Tuning a nanobody against the flagellar secretion chaperone FliS

The target was the flagellar secretion chaperone FliS from Eubacteriales.

Target sequence: MALKNPYAKYANERVTTASPAELTLMLYEGAIKFCNIAKLDIEKGELGDAMGNVQKARKIIVELQSTLDFQYPVAKDFDIIYNYIFQLMVTANREHTVEAVDAILVELRELRDAWKQVMKAAKNPT

Starting nanobody, numbered sequentially along the chain: EVQLVESGGGLVQPGGSLRLSCAASGRTSDIRVIGWFRQAPGKGRELVASIIIEWGSTYYPDSVEGRFTISRDNAKRMVYLQMNSLRAEDTAVYYCAAILRSDPNLTYAYWGQGTQVTVSS

Predicted starting complex, target first:
């Protein structure tokens, strides 16, 4: 899919500041990792471990949400997406299904991929 | 506050391996990220690996992906850089640096003094 990155202005400003753009990418990757582990936990019937791993991913999203800079209007869009992800995490911890965790992973991977595209564009400006 | 001391540098042949260590002391519970940087003569500092201490997530640029591995030791307040398949272009002074949880700008504000790595036959 060849879509414009809807967060390009916000992410580009954050990538080109003094703050390391890699930190945000590392946070998205960490959240994805914990959700993948939670899926394995569910498949093994280890539901306590699954809840713990979803909670680790949630803590990572809280960190991301706390760094939003509302001087940029697009920060509201990130805030909405992060709150939606929190709702998906509540559902996953209630239902204990791979499908509920996959819904979280869809959103996280979209965020991670969008951020990667901005980082790549910042290194090769046109 | 926080002090960082690198060790493990030295002379190695191409294709060889080295393990660098970063010893952290002081208020190490405030460390959010440790990164390894290198600086070759006449060049700027280049990030070669980083790790978020709490989560274990890592990052590597393409130039070292698959050859360098950053890791941490929970009990020893140590971060390591394992460097494999070393090449002449890896010759540089290597620094570890820290981003603190308390830093609102999320900058690498604390740096070690560096350790020399020389890859030569």
């Amino acid at each position: 899919m060849a879509l414009k990155n809807p967060y390009a202005k916000y992410a580009n400003e954050r990538v080109t500041t003094a703050s390391p753009a890699e930190l945000t990418l590392m946070l998205y990757e960490g959240a994805i990792k914990f959700c993948n582990i939670a899926k394995l936990d569910i498949e093994k019937g280890e539901l306590g471990d699954a809840m713990g791993n979803v909670q680790k991913a949630r803590k990572i999203i809280v960190e991301l949400q706390s760094t939003l800079d509302f001087q940029y209007p697009v920060a509201k869009d990130f805030d909405i997406i992060y709150n939606y992800i929190f709702q998906l995490m509540v559902t996953a911890n209630r239902e204990h299904t791979v499908e509920a965790v996959d819904a979280i992973l869809v959103e996280l991977r979209e965020l991670r991929d969008a951020w990667k595209q901005v980082m790549k564009a910042a290194k090769n400006p046109t | 506050e926080v002090q960082l001391v690198e060790s493990g540098g030295g002379l190695v042949q191409p294709g060889g391996s080295l393990r660098l260590s970063c010893a952290a002391s002081g208020r190490t519970s405030d460390i959010r990220v440790i990164g390894w940087f290198r600086q070759a003569p006449g060049k700027g500092r280049e990030l070669v690996a980083s790790i978020i201490i709490e989560w274990g997530s890592t990052y590597y640029p393409d130039s070292v992906e698959g050859r360098f591995t950053i890791s941490r030791d929970n009990a020893k307040r140590m971060v390591y850089l394992q460097m494999n398949s070393l090449r002449a272009e890896d010759t540089a002074v290597y620094y570890c640096a820290a981003i603190l949880r308390s830093d609102p700008n999320l900058t690498y504000a604390y740096w070690g003094q560096g350790t020399q790595v020389t890859v030569s036959s």

Nothing was measured in a laboratory, and every structure and effect on binding described here was a computed prediction.

The binder was first changed by p.Trp55Tyr in CDR2, with no net effect on predicted binding. Trp55 had packed against target Phe34, Lys56, Lys59, Ile60 and Glu63, and hydrogen-bonded to Glu63. The smaller tyrosine kept Phe34 and Ile60, added Leu27 and formed a backbone hydrogen bond with target Lys33. The exchanged contacts apparently balanced, and the starting sequence remained the working design.

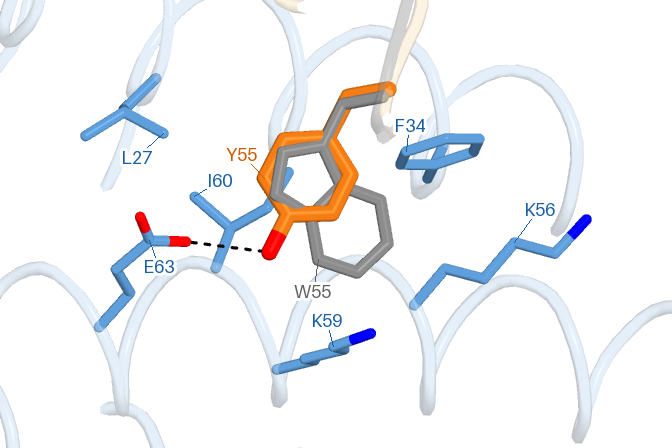
The p.Trp55Tyr replacement, old side chain gray and new orange, with target Leu27, Phe34, Lys56, Lys59, Ile60 and Glu63 in blue. Each close-up shows one of several predicted models, with close polar atoms joined by dashes; the text goes by what most predictions agree on, which may be fewer bonds.

The CDR1 replacement p.Ser29Phe was a large loss for predicted binding. Ser29 had made no stable contact with FliS, yet the mutant could not be placed reliably on the target. Contacts did not explain this, although a bulky ring may have disturbed the loop.

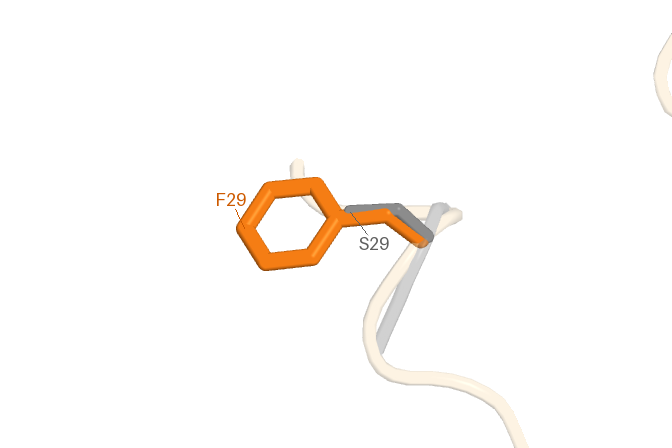
The p.Ser29Phe mutant overlaid on the earlier pose, with no target residue close enough to draw.

Also in CDR1, p.Ile34Met pushed predicted binding sharply downward. Ile34 likewise had no lasting target contact, and the mutant's position was uncertain. This residue usually faces a nanobody's core, so flexible methionine may have supported the loop less well than branched isoleucine.

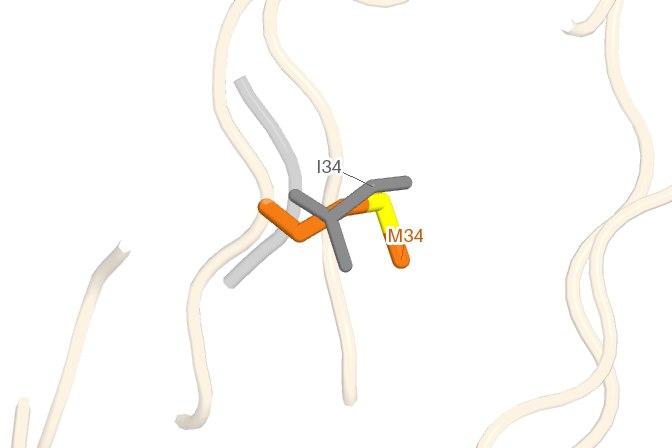
The p.Ile34Met replacement, with no target residue close enough to draw.

The next mutant combined p.Ser57Thr and p.Tyr59Ile in CDR2 with p.Ile99Thr in CDR3. What followed was severe impairment of predicted binding. Ser57 had rested on target Met26 and hydrogen-bonded to its backbone, Tyr59 had covered target Glu22, Leu25 and Met26, and Ile99 had met target Pro20. No dependable complex emerged. Losing a broad ring and a nonpolar side chain may have mattered, but the effects could not be separated.

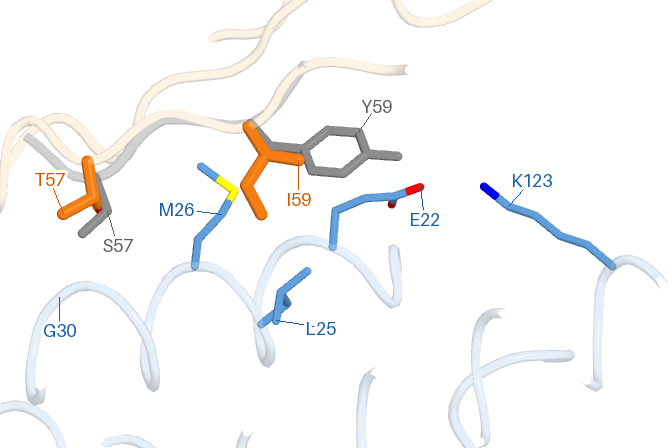
The p.Tyr59Ile and p.Ser57Thr replacements overlaid on the earlier pose, near target Glu22, Leu25 and Met26.

Together, p.Trp55Phe, p.Ser57Asn and the CDR3 replacement p.Ser102Asp were a major loss for computed binding. Phenylalanine could not supply Trp55's hydrogen bond to target Glu63, and asparagine enlarged a residue lying against target Met26, whereas Ser102 had no stable contact to lose. The binding mode was unresolved, and no single replacement could be blamed.

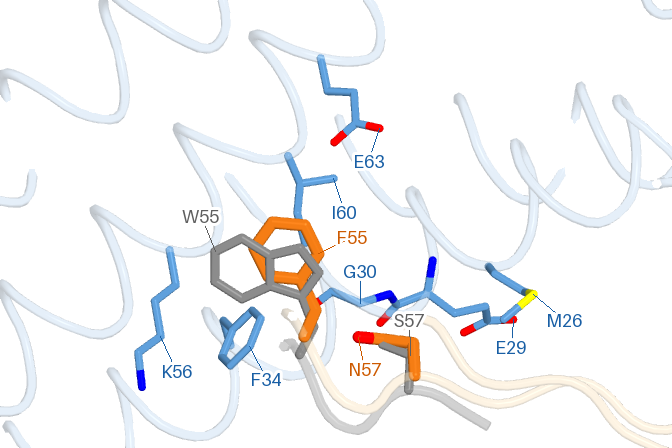
The p.Trp55Phe and p.Ser57Asn replacements with target Met26, Phe34, Ile60 and Glu63.

Combining p.Trp55Phe, p.Tyr59Leu and p.Leu106Phe drove predicted binding steeply downward, leaving no trustworthy pose. The mutant lacked the hydrogen-bond donor at 55 and the ring at 59, and enlarged a CDR3 residue that had packed on target Leu23. Nonpolar character alone was apparently insufficient across these sites.

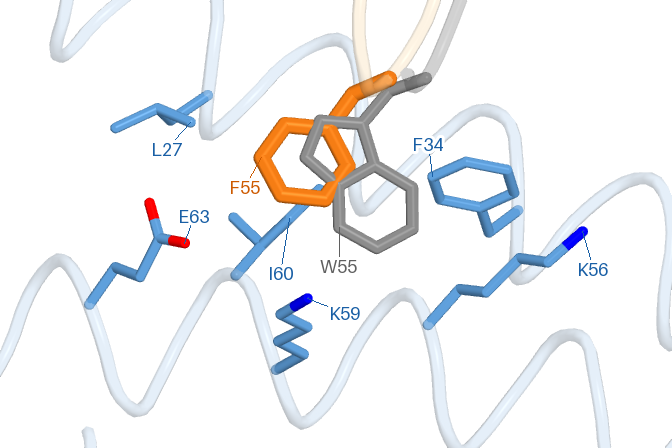
The p.Trp55Phe replacement with target Leu27, Phe34, Ile60 and Glu63.

The binder was then changed by p.Ile52Phe and p.Thr58Pro in CDR2 and p.Tyr108Ile in CDR3, and predicted binding was heavily impaired. Ile52 had sat against target Leu23, Met26 and Leu27, Thr58 had grazed Met26, and Tyr108 had lain on target Pro20. The mutant found no convincing placement. Proline, which restricts the backbone and lacks an amide hydrogen, was one possible cause among three.

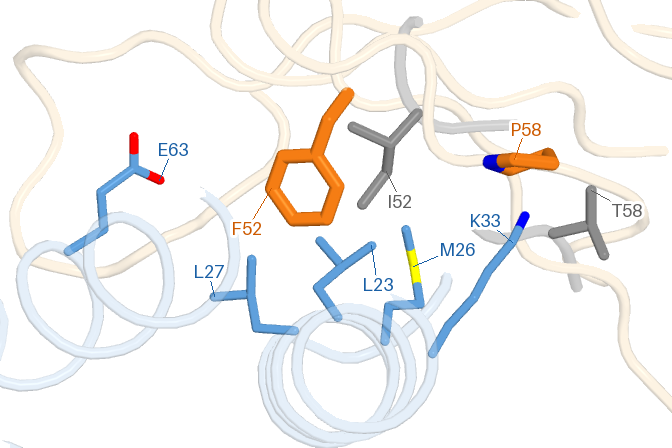
The p.Ile52Phe and p.Thr58Pro replacements with target Leu23, Met26 and Leu27.

The set p.Ile52Met, p.Tyr59His and p.Tyr108Arg was a large predicted loss for binding, again without a reliable complex. It made residue 52 more flexible, shrank the ring over target Leu25 and Met26, and put a charge where tyrosine had met target Pro20. Any of these could have weakened nonpolar packing.

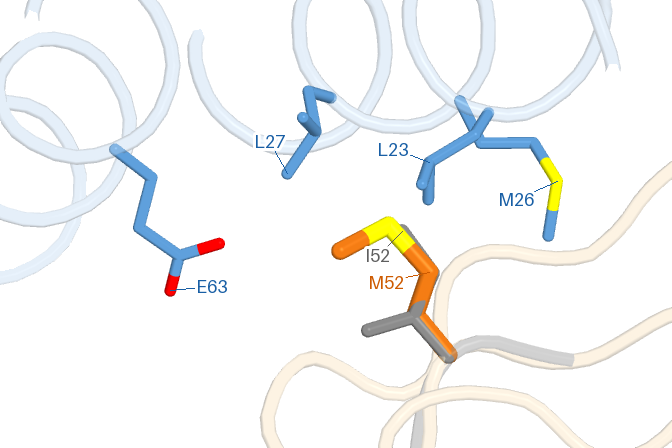
The p.Ile52Met replacement overlaid on the earlier pose, with target Leu23, Met26, Leu27 and Glu63.

On its own, p.Ser57Arg sent expected binding far downward, and the mutant's placement was uncertain. Serine had been near enough to the target helix to bond with the Met26 backbone, so there was probably too little room for long, charged arginine.

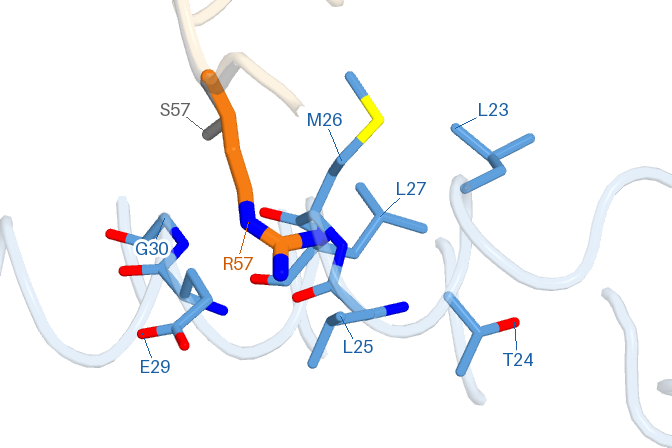
The p.Ser57Arg replacement overlaid on the earlier pose, near target Met26, Leu27, Glu29 and Gly30.

Next came p.Arg32Gly in CDR1, and what followed for predicted binding was severe impairment. Arg32 had only brushed target Leu23, too little to explain why the mutant had no clear pose. Glycine may have loosened the loop, or the positive charge may have been useful.

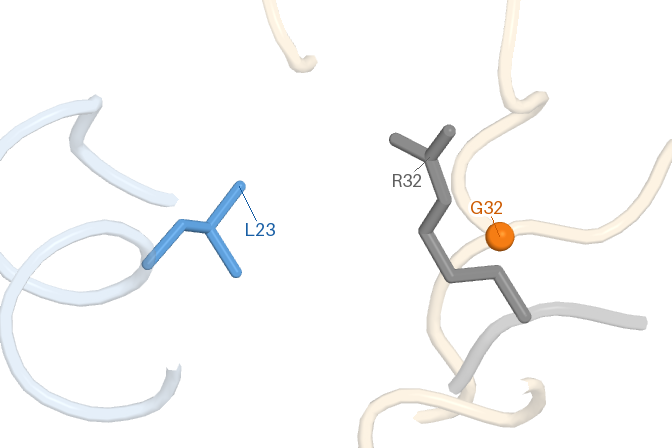
The p.Arg32Gly replacement beside target Leu23.

The replacement p.Ile52His was a large gain for predicted binding. Whereas isoleucine had packed on target Leu23, Met26 and Leu27, histidine lay against target Glu63 and hydrogen-bonded to it. Binder Val33 now reached Met26, while Leu106 and Tyr108 lost their contacts with target Leu23 and Pro20. A polar ring plausibly suited this border between a nonpolar patch and an acidic side chain. This mutant became the working design.

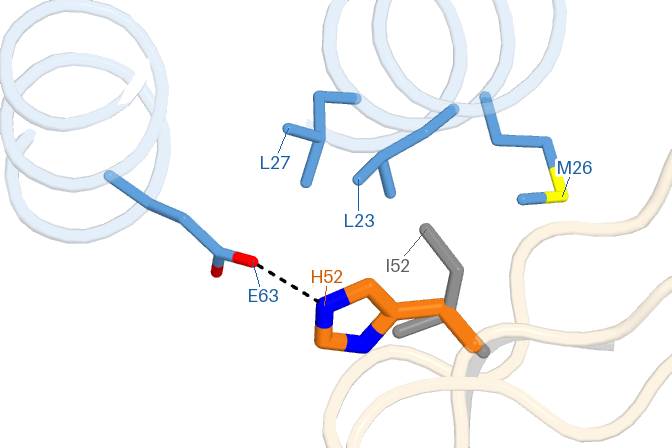
The p.Ile52His replacement with target Leu23, Met26, Leu27 and Glu63.

On that background, p.Val33Ile in CDR1 pushed predicted binding clearly downward. Isoleucine kept valine's contact with target Met26 and added Leu23, which binder Leu106 also regained. More contact was therefore no guarantee of improvement, and the contacts did not account for the decline. Valine was retained.

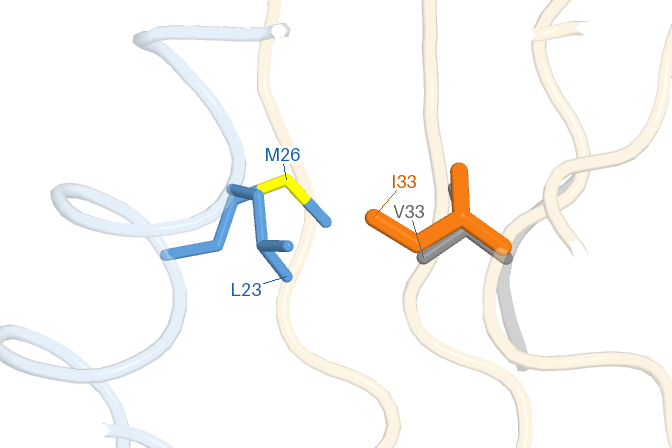
The p.Val33Ile replacement with target Leu23 and Met26.

The working design was next changed by p.Val33Trp, p.Trp55Ile and p.Tyr59Val. Predicted binding was greatly impaired, with no credible pose. The mutant put a large ring where valine had met target Met26 and removed two rings from CDR2, including Tyr59, which by now also reached target Met119. Crowding and lost packing were both plausible.

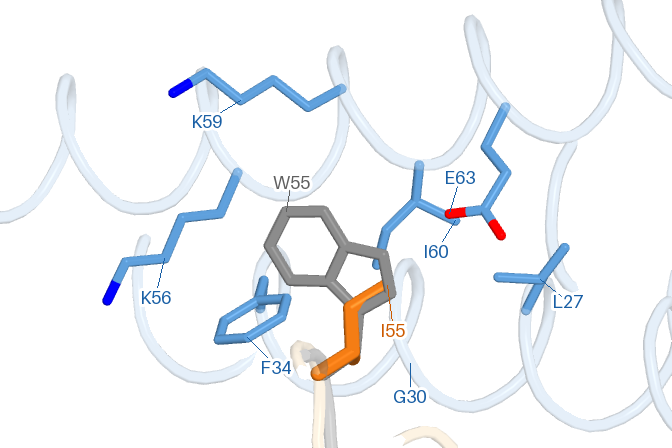
The p.Trp55Ile replacement overlaid on the earlier pose, with target Phe34, Lys59, Ile60 and Glu63.

The single replacement p.Ser57Gly was a large loss for modelled binding. Glycine barely reached target Met26, giving up serine's packing and its hydrogen bond to that residue's backbone. With the rest of the loop unchanged, nothing appeared to compensate.

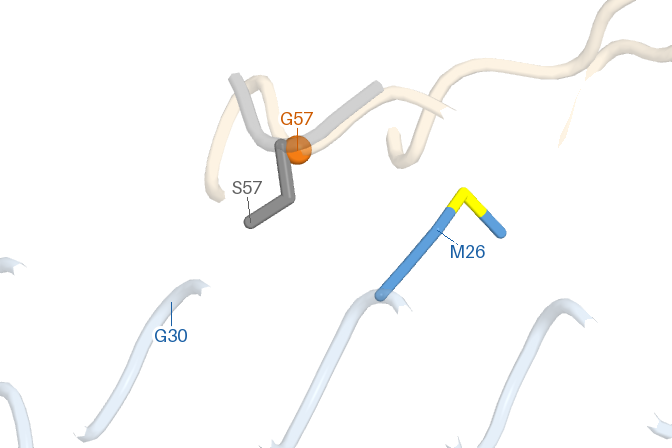
The p.Ser57Gly replacement with target Met26 and Gly30.

Three CDR2 replacements, p.Ser50Tyr, p.His52Asn and p.Ser57Phe, together moved predicted binding sharply downward. Both serines had lain against target Met26, where two rings may not have fitted, and the histidine bonded to target Glu63 was gone. No reliable complex was available to distinguish these explanations.

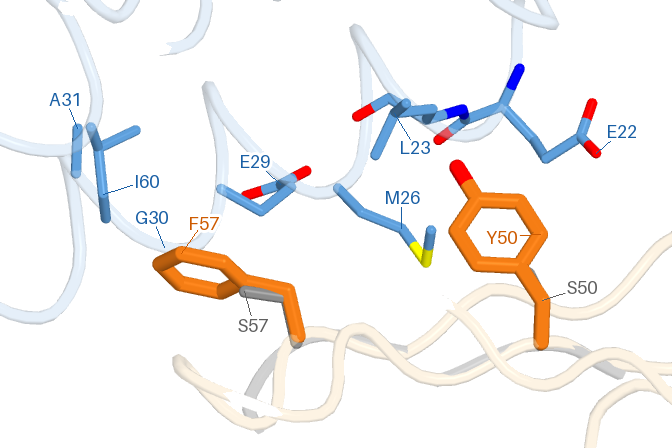
The p.Ser57Phe and p.Ser50Tyr replacements overlaid on the earlier pose, near target Glu22, Leu23, Met26 and Gly30.

The binder was again changed by p.Trp55Tyr, now alongside His52. What followed was strong impairment of predicted binding. As before, tyrosine packed on target Leu27, Phe34 and Ile60 and made a backbone hydrogen bond with Lys33, giving up the target contacts at Lys56, Lys59 and Glu63. The same exchange had been neutral beside Ile52, which suggested that the His52 arrangement relied more on tryptophan.

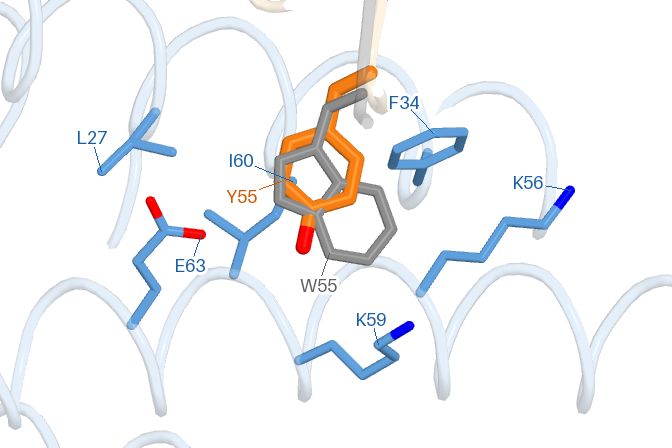
The p.Trp55Tyr replacement with target Leu27, Phe34, Lys56, Lys59, Ile60 and Glu63.

The combination of p.Trp55Tyr, p.Ser57Gly and p.Ser102Asp was a clear gain for predicted binding and became the working design. The binder shifted on the target. Tyr55 packed on target Leu27, Phe34 and Ile60 and this time hydrogen-bonded to Glu63, while Gly57 skimmed target Met26, Glu29, Gly30 and Lys33. Binder Glu54 gained a salt bridge with target Lys59, Gly56 a backbone hydrogen bond with target Lys33, and framework Phe37 a contact with target Thr16. In exchange, Arg32 lost a salt bridge and His52 a hydrogen bond, both to target Glu63, and Leu47 left target Glu22.

The replacements at 55 and 57 had each been strongly unfavorable alone in this background. Together, their smaller side chains may have let CDR2 settle differently against the helices. Asp102, like the serine before it, made no stable contact, but its contribution was not isolated.

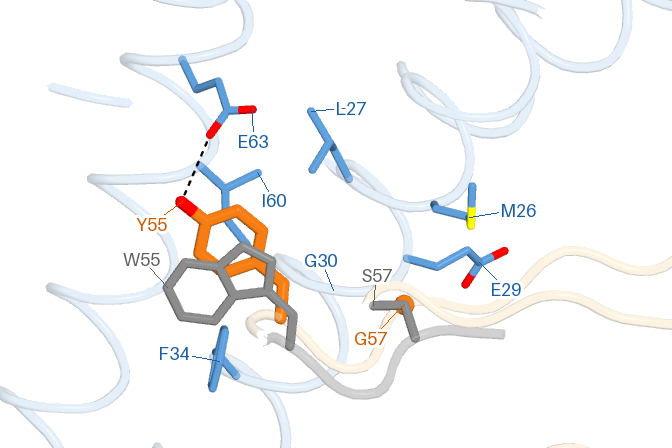
The p.Trp55Tyr and p.Ser57Gly replacements with target Met26, Leu27, Gly30, Phe34, Ile60 and Glu63.

The best design overall thus carried p.Ile52His, p.Trp55Tyr, p.Ser57Gly and p.Ser102Asp. It had a confidently modelled interface and was predicted to bind far better than the starting nanobody.

Final sequence: EVQLVESGGGLVQPGGSLRLSCAASGRTSDIRVIGWFRQAPGKGRELVASIHIEYGGTYYPDSVEGRFTISRDNAKRMVYLQMNSLRAEDTAVYYCAAILRDDPNLTYAYWGQGTQVTVSS

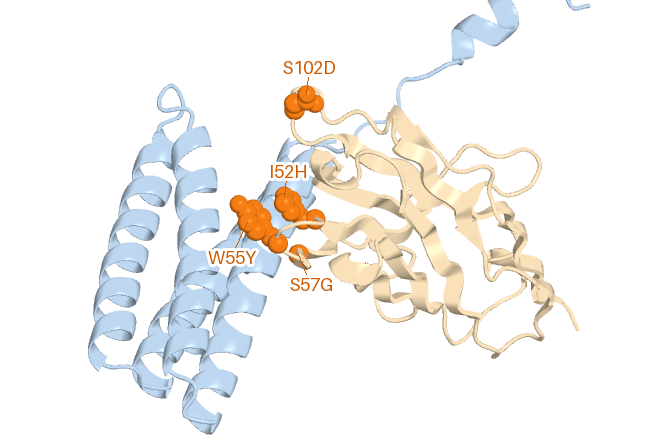
The final complex, with the target pale blue, the binder pale orange and side chains differing from the start as orange spheres.

Against FliS, the predictions favored covering the nonpolar helical surface while pairing the charges at its edge. In the binder, this meant compact Val33 on target Met26, His52 on target Leu27, and aromatic Tyr59 across target Glu22, Leu25, Met26 and Met119. Position 55 suited a ring able both to pack on target Phe34 and Ile60 and to donate a hydrogen bond to Glu63, while acidic Glu54 complemented target Lys59. In CDR3, Leu106 and Tyr108 packed along the target stretch from Thr16 to Leu23 and made backbone-to-backbone hydrogen bonds with Ala18 and Thr16, respectively. Framework Phe37 and Trp111 also rested on target Thr16.

The predictions disfavored bulk at binder position 57, enlargement of Val33, and the CDR1 replacements tried at 29, 32 and 34, even though these residues initially made little or no contact. Every mutant lacking Tyr59 also fared poorly, though always with other replacements present. Beside His52, the predictions favored either keeping Trp55 with Ser57 or adopting Tyr55, Gly57 and Asp102 as a set.